The target is an AraC/XylS-type helix-turn-helix domain-containing protein from Sorangium cellulosum: MDQEGIARSLGMSTRSLQRALKDLGTSFTAQLDEARRGKALDLVRRRDLALQEIAFLLGYVETRHFYRSFRRWTGTTPGEYRRTSVR

The starting binder is an antibody Fv: VH: QVQLVQSGAEVKKPGSSVKVSCKASGGTFSNLSVSWVRQAPGQGLEWMGGIFPTYGVTNYAQKFQGRVTITADESTSTAYMELSSLRSEDTAVYYCARRPTLSGSDSGGGGYSFGIWGQGTTVTVSS VL: QSALTQPASVSASPGQSITISCTGTSSDIGDYDLVSWYQQHPGKAPKLLIFDDSNRPSGVSHRFSGSKSGNTASLTISGLQAEDEADYYCSSDGGSFEMVFGTGTKVTVL

The two are predicted to dock like this:
């Protein structure tokens, strides 16, 4: 996951995102991370979306970066989470 | 069950453009990801790009960046692929495709997979 | 981007089993790259046989099975039948969210 991807998902330039994060400190960073987590969890439940598509929509450069973030947030992979969360 | 129906065959001159349509029926378009794949005579499959209409997002293969435009119209459940500056090597069958509509216990898949294909549109580029 | 490498052709007699390999060249068919397999008869659109490395869609014969180890995916067709004579393609994420297809394998039933 990189700042260009996050900026893209928020409709901001990378420079503007870096400035906003610096100005607001770690509180904004924590809220941004939680918002991305929530969006990821919602999107993973969408069976019409491939995991690669979700990674792209969330602004990741590569699918593996999304998988690393997702494991950090949930303790498991997006595929396993989707399988156990969808009834 | 979702079906994808494409526009008819086209004969084009070099340097012109072609716009192929792909209409979805039997499902909602707003949650439909559509990809475009082409196949030149006697050759393999080549992914060109795709669109996620709900999010208004497109992604193009690097080879076609700058020449391909993929759009969608939710009100008619139709996706479009336009390829410009045509050359003879663009002669191919052009397919639209999307992920399968999976149901039941086998719907946990997460990868890119094209389970639903249009019938193909032959585009011939000749002088 | 380089296509995924497949053998150009494979042939066998009815009832035998065949395996088609799909290998990334300088790219990754890695831990997170999910491989799909397609069958294509002449003049027809491709048909999905395997998704997510090893899963079959409803309606696909159990004679088709998929596996992946390291940077190589494999499609196995057991109990080969005449209608299995077709072209077969693998596909995966080729990096930067571009899909890439394999070079294709023509299966001939002898």

The site includes a target loop running from R47 to A50, a helical stretch from L51 to L57, and a second loop from Y60 to E62. Other helical positions, including K39, T63, R64, Y67 and R82, fill it out.

Binder residues carry H: or L: for the heavy or light chain and are numbered sequentially along each chain. Residues without a prefix belong to the target. All the structures and binding effects here are computed, and none is a laboratory measurement. The starting design, our first running best, has no reliable modelled position on the target, so its contacts are unknown.

## An aromatic in, an aromatic out

H:S107->Y/L:F97->K adds a ring to CDR-H3 and swaps one in CDR-L3 for a positive charge. Would this disrupt binding?

Yes, predicted binding is worse. The variant has no dependable pose either, and the two substitutions can't be judged separately.

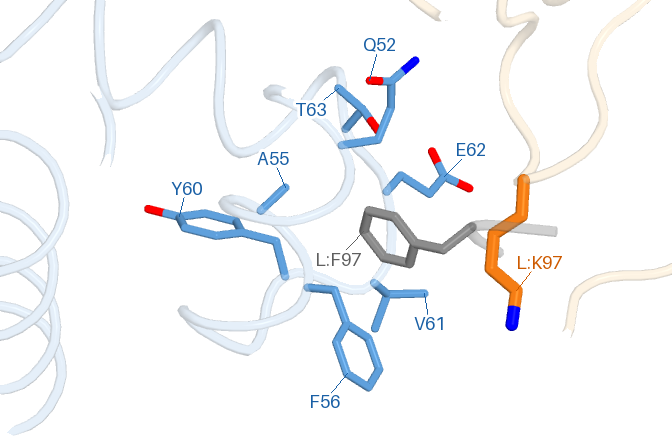
L:F97->K beside target Q52, A55, F56 and Y60 to T63, with the old side chain gray, the new one orange and the target blue, as in all the close-ups. Dashes in these pictures mark polar contacts in a single prediction; the discussion ignores those that don't recur across predictions.

## A longer acid

L:D93->E keeps a negative charge in CDR-L3 but extends it by one carbon. Does that make a better or a worse binder?

A worse one, the model says. Even a conservative substitution can cost something, though with neither version placed reliably, the cause is unclear.

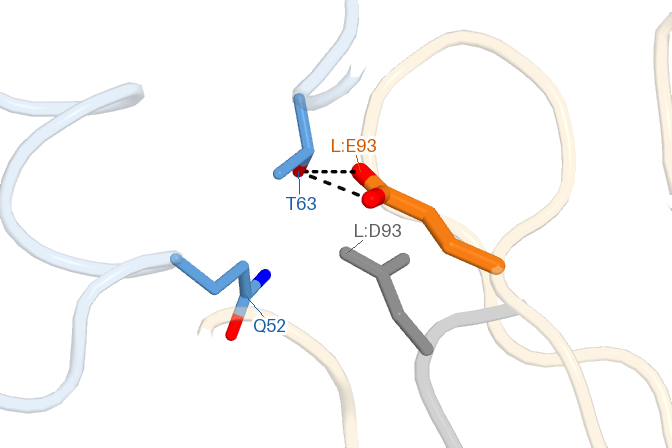
L:D93->E with target Q52 and T63.

## A longer amide

H:N59->Q similarly lengthens an amide in CDR-H2. Keep or toss?

Toss; predicted binding worsens. The pose remains uncertain, so there are no contacts to explain the drop.

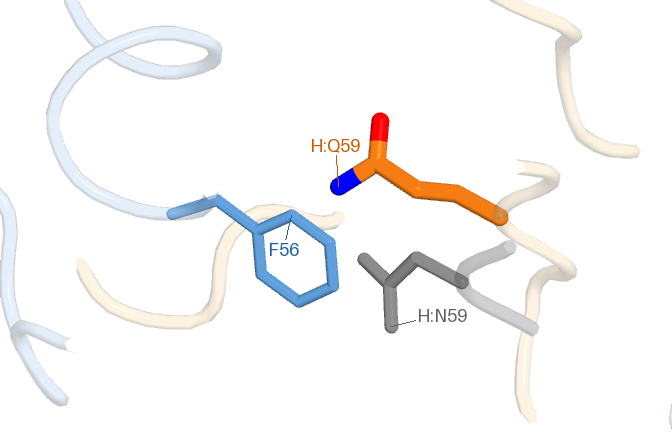
H:N59->Q with target F56.

## Trimming an arginine

H:R99->S replaces a long, positive CDR-H3 side chain with a small hydroxyl. True or false: this changes binding very little.

False; computed binding deteriorates. The arginine's reach or charge may matter, but no trustworthy pose shows how.

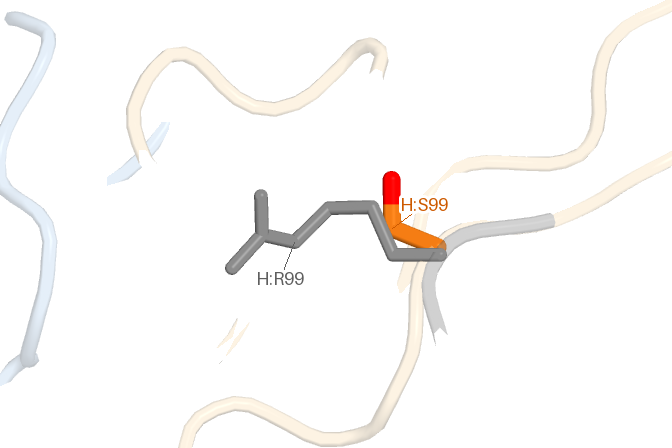
H:R99->S, with the old binder laid onto the new pose and no target residue near enough to draw.

## Two rings in the heavy chain

H:S33->H/H:R99->Y puts rings into CDR-H1 and CDR-H3. Is this variant worse than the running best?

Yes, it is predicted to be worse, and its placement is still unresolved. Both variants lacking H:R99 lose ground, although here H:S33->H could share the blame.

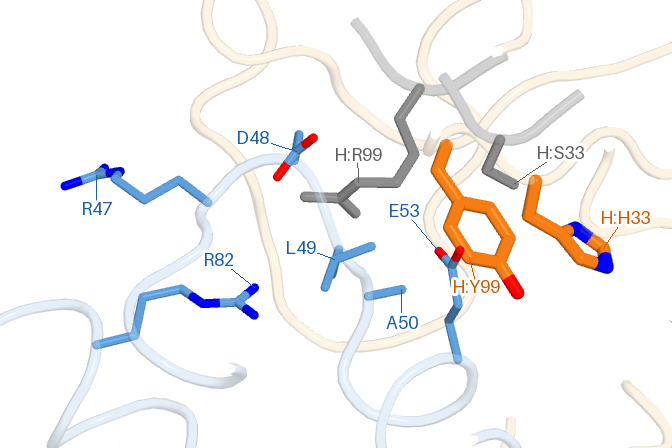
H:S33->H/H:R99->Y with target R47 to A50, E53 and R82.

## Two phenylalanines

H:F52->Y/L:F97->V adds a hydroxyl to a CDR-H2 ring and shrinks a CDR-L3 ring to a branched side chain. Good or bad for binding?

Bad, by prediction. No clear pose emerges, and either substitution could be responsible.

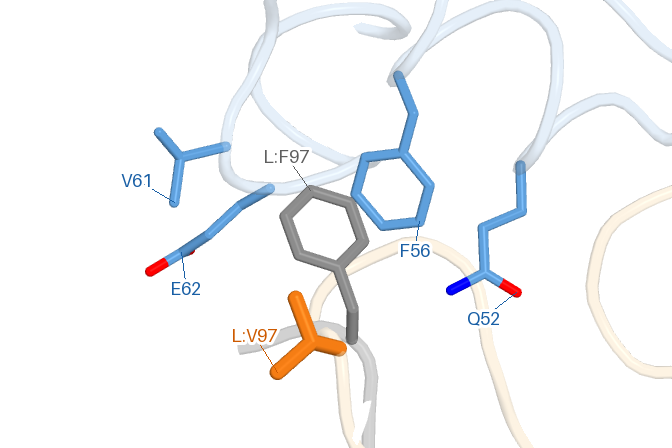
L:F97->V with target Q52, F56, V61 and E62, the old binder laid onto the new pose.

## A histidine in CDR-H2

H:T58->H exchanges a small polar side chain for an imidazole ring. Would it disrupt binding?

No, predicted binding looks about the same. The variant can be placed on the target, but the histidine only grazes F56, perhaps too lightly to matter. The starting design remains the running best.

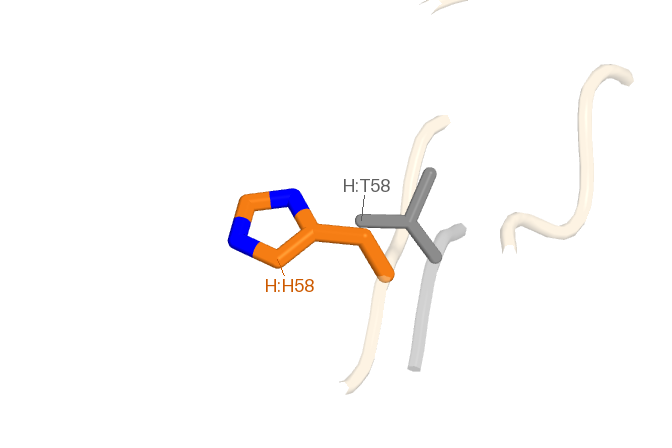
H:T58->H, with no target residue close enough to draw.

## From greasy to polar

H:L32->N/L:M99->H replaces hydrophobic residues in CDR-H1 and CDR-L3 with more polar ones. Better binder or worse?

Better, in the prediction, and the pair carries forward into a new running best. The complex now has a credible pose, in which H:N32 brushes D48 and L49 while L:H99 makes no consistent target contact. Such faint contacts don't explain the gain. The substitutions may help shape the binder's loops, but neither can be credited alone.

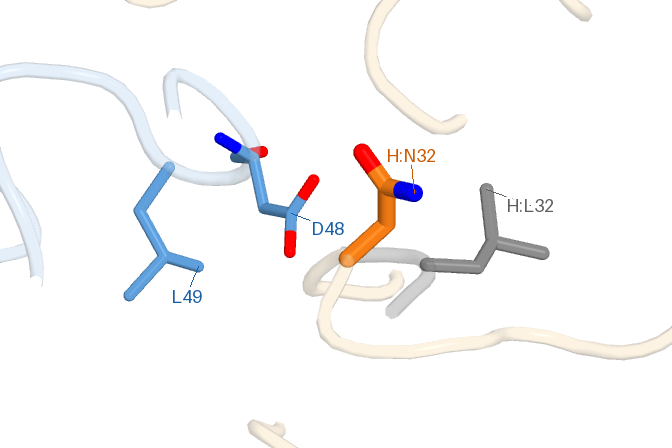
H:L32->N with target D48 and L49.

## An acid in CDR-L1

L:Y32->D replaces a tyrosine that rests against R64 and Y67 in the running best. Keep or toss?

Toss; predicted binding falls sharply, and the pose becomes unreliable. An acid near arginine sounds attractive, but it probably can't replace the broad packing surface of a ring.

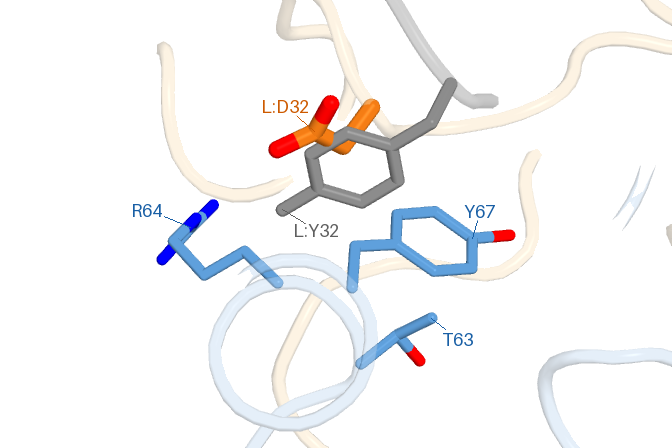
L:Y32->D with target T63, R64 and Y67.

## A base in CDR-L1

L:Y32->K tries the opposite charge in place of the tyrosine lying against R64 and Y67. True or false: binding changes very little.

False; it is computed to be far worse, again without a settled pose. Lysine might repel R64, but since both charges fare badly, losing the aromatic ring is the simpler explanation.

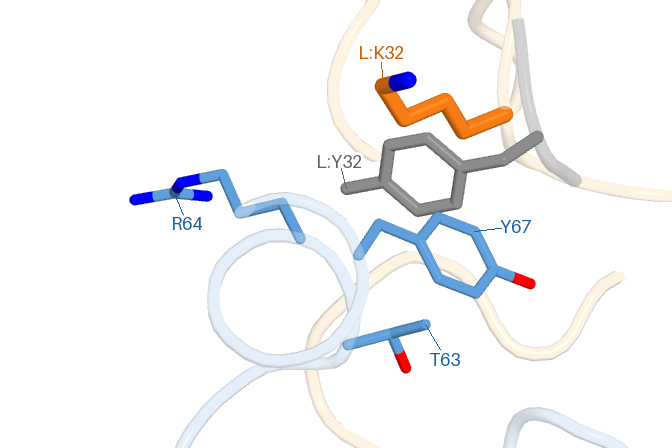
L:Y32->K with target T63, R64 and Y67.

## A lysine in CDR-H3

H:G110->K adds a side chain to a glycine whose backbone hydrogen-bonds with the backbone of L51. Is this variant worse than the running best?

Yes, the model finds it worse and can no longer place it firmly. A long, positive side chain may be unwelcome so near R82.

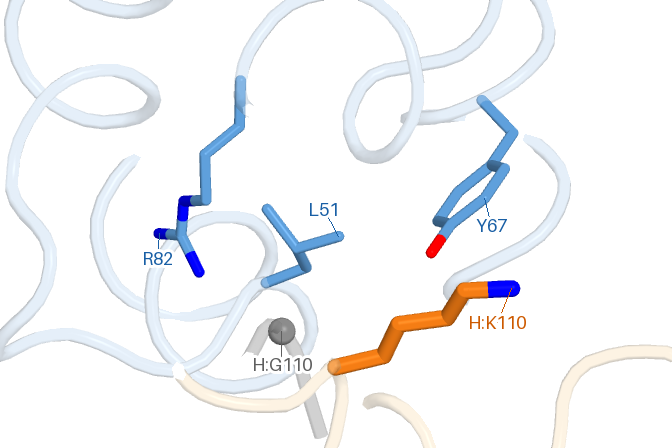
H:G110->K with target L51, Y67 and R82.

## Neighbors in CDR-L3

L:S96->K/L:F97->I changes two adjacent residues. The serine has no lasting target contact, while the phenylalanine nestles among Q52, A55, F56 and Y60 to T63. Good or bad?

Very bad for predicted binding, and the pose is no longer dependable. Isoleucine is hydrophobic but may not fill the space a flat ring does. All three variants replacing L:F97 are worse, though each carries a second substitution, so the ring's role remains an inference.

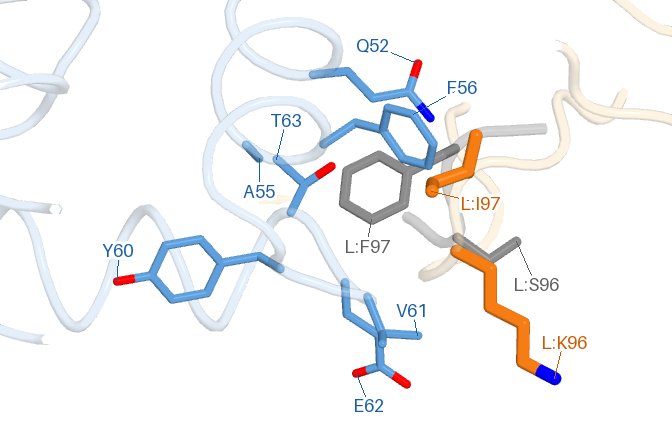
L:S96->K/L:F97->I with target Q52, A55, F56 and Y60 to T63.

## An asparagine in CDR-H3

H:G110->N returns to the glycine that shares a backbone hydrogen bond with L51. Would this disrupt binding?

No, it greatly enhances predicted binding and becomes the running best. Asparagine keeps the backbone bond, packs against L51 and adds a hydrogen bond to R82. A short, neutral amide likely suits this spot because it can engage the arginine without lysine's length or like charge.

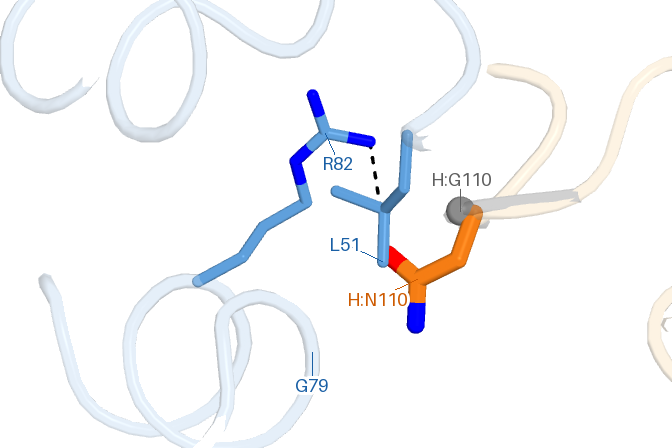
H:G110->N with target L51, G79 and R82.

## A leucine in CDR-H3

H:Y112->L removes a ring that presses against Q52 and E53. Is the result a better or a worse binder?

A better one, as modelled, and it takes over as the running best. The leucine only skims A50, Q52 and E53, but elsewhere H:Y55 gains packing against K39. The smaller side chain may let the heavy chain settle more comfortably on the target.

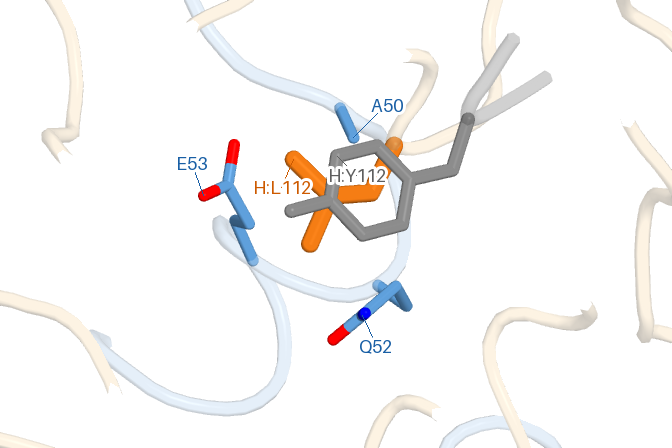
H:Y112->L with target A50, Q52 and E53.

## A tyrosine in CDR-H3

H:N110->Y replaces the asparagine that packs on L51 and hydrogen-bonds to both its backbone and R82. Keep or toss?

Toss; predicted binding is far worse, with no secure pose. Tyrosine can form hydrogen bonds too, but is probably too bulky. Of the residues tried here, the small glycine and asparagine fare better than the large lysine and tyrosine.

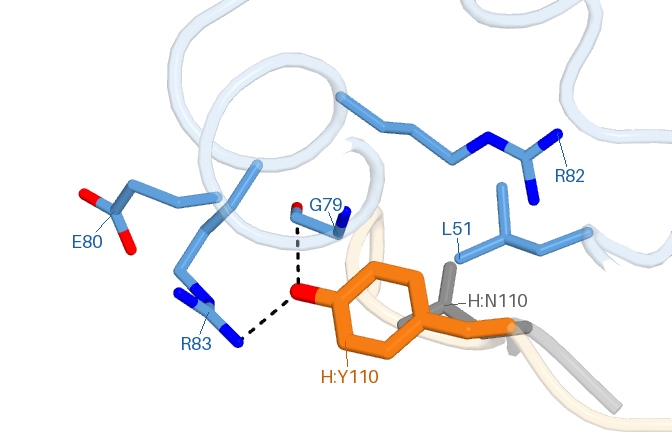
H:N110->Y with target L51, G79, E80, R82 and R83.

## What the target wants

The overall best carries H:L32->N/H:G110->N/H:Y112->L/L:M99->H. It is predicted to bind far better than the start, with a confidently modelled interface.

Its sequence: VH: QVQLVQSGAEVKKPGSSVKVSCKASGGTFSNNSVSWVRQAPGQGLEWMGGIFPTYGVTNYAQKFQGRVTITADESTSTAYMELSSLRSEDTAVYYCARRPTLSGSDSGGNGLSFGIWGQGTTVTVSS VL: QSALTQPASVSASPGQSITISCTGTSSDIGDYDLVSWYQQHPGKAPKLLIFDDSNRPSGVSHRFSGSKSGNTASLTISGLQAEDEADYYCSSDGGSFEHVFGTGTKVTVL

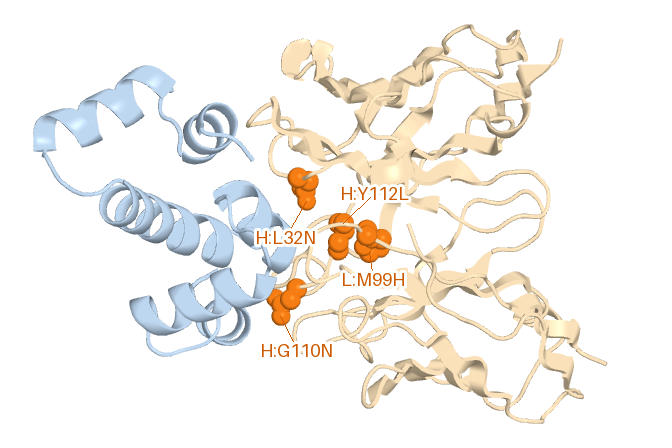
The whole final complex, with the target pale blue, the binder pale orange and the side chains that differ from the start as orange spheres.

The predictions favor aromatic packing on both chains. L:F97 sits among Q52, A55, F56 and Y60 to T63, and L:Y32 lies against T63, R64 and Y67. H:F52 covers L49, E53, F56 and L57, while H:Y55 reaches R8, S9, K39 and L57 and hydrogen-bonds to K39.

Around these rings, they favor well-placed polar groups, most clearly a compact, neutral amide at H:N110 for L51 and R82. H:R99 hydrogen-bonds to the backbone of R47 and D48 and seems worth keeping despite the nearby positive charge of R82. H:S33 bonds to E53, and the backbone of L:G95 to that of T63. Beside Q52 and E53, H:L112 is preferred to the bulkier tyrosine.

The predictions argue against a charge in place of L:Y32, a large side chain in place of H:N110 and, less directly, losing the ring of L:F97. Judging from the starting design, they also favor leaving L:D93, beside Q52, and H:N59, beside F56, at their original lengths.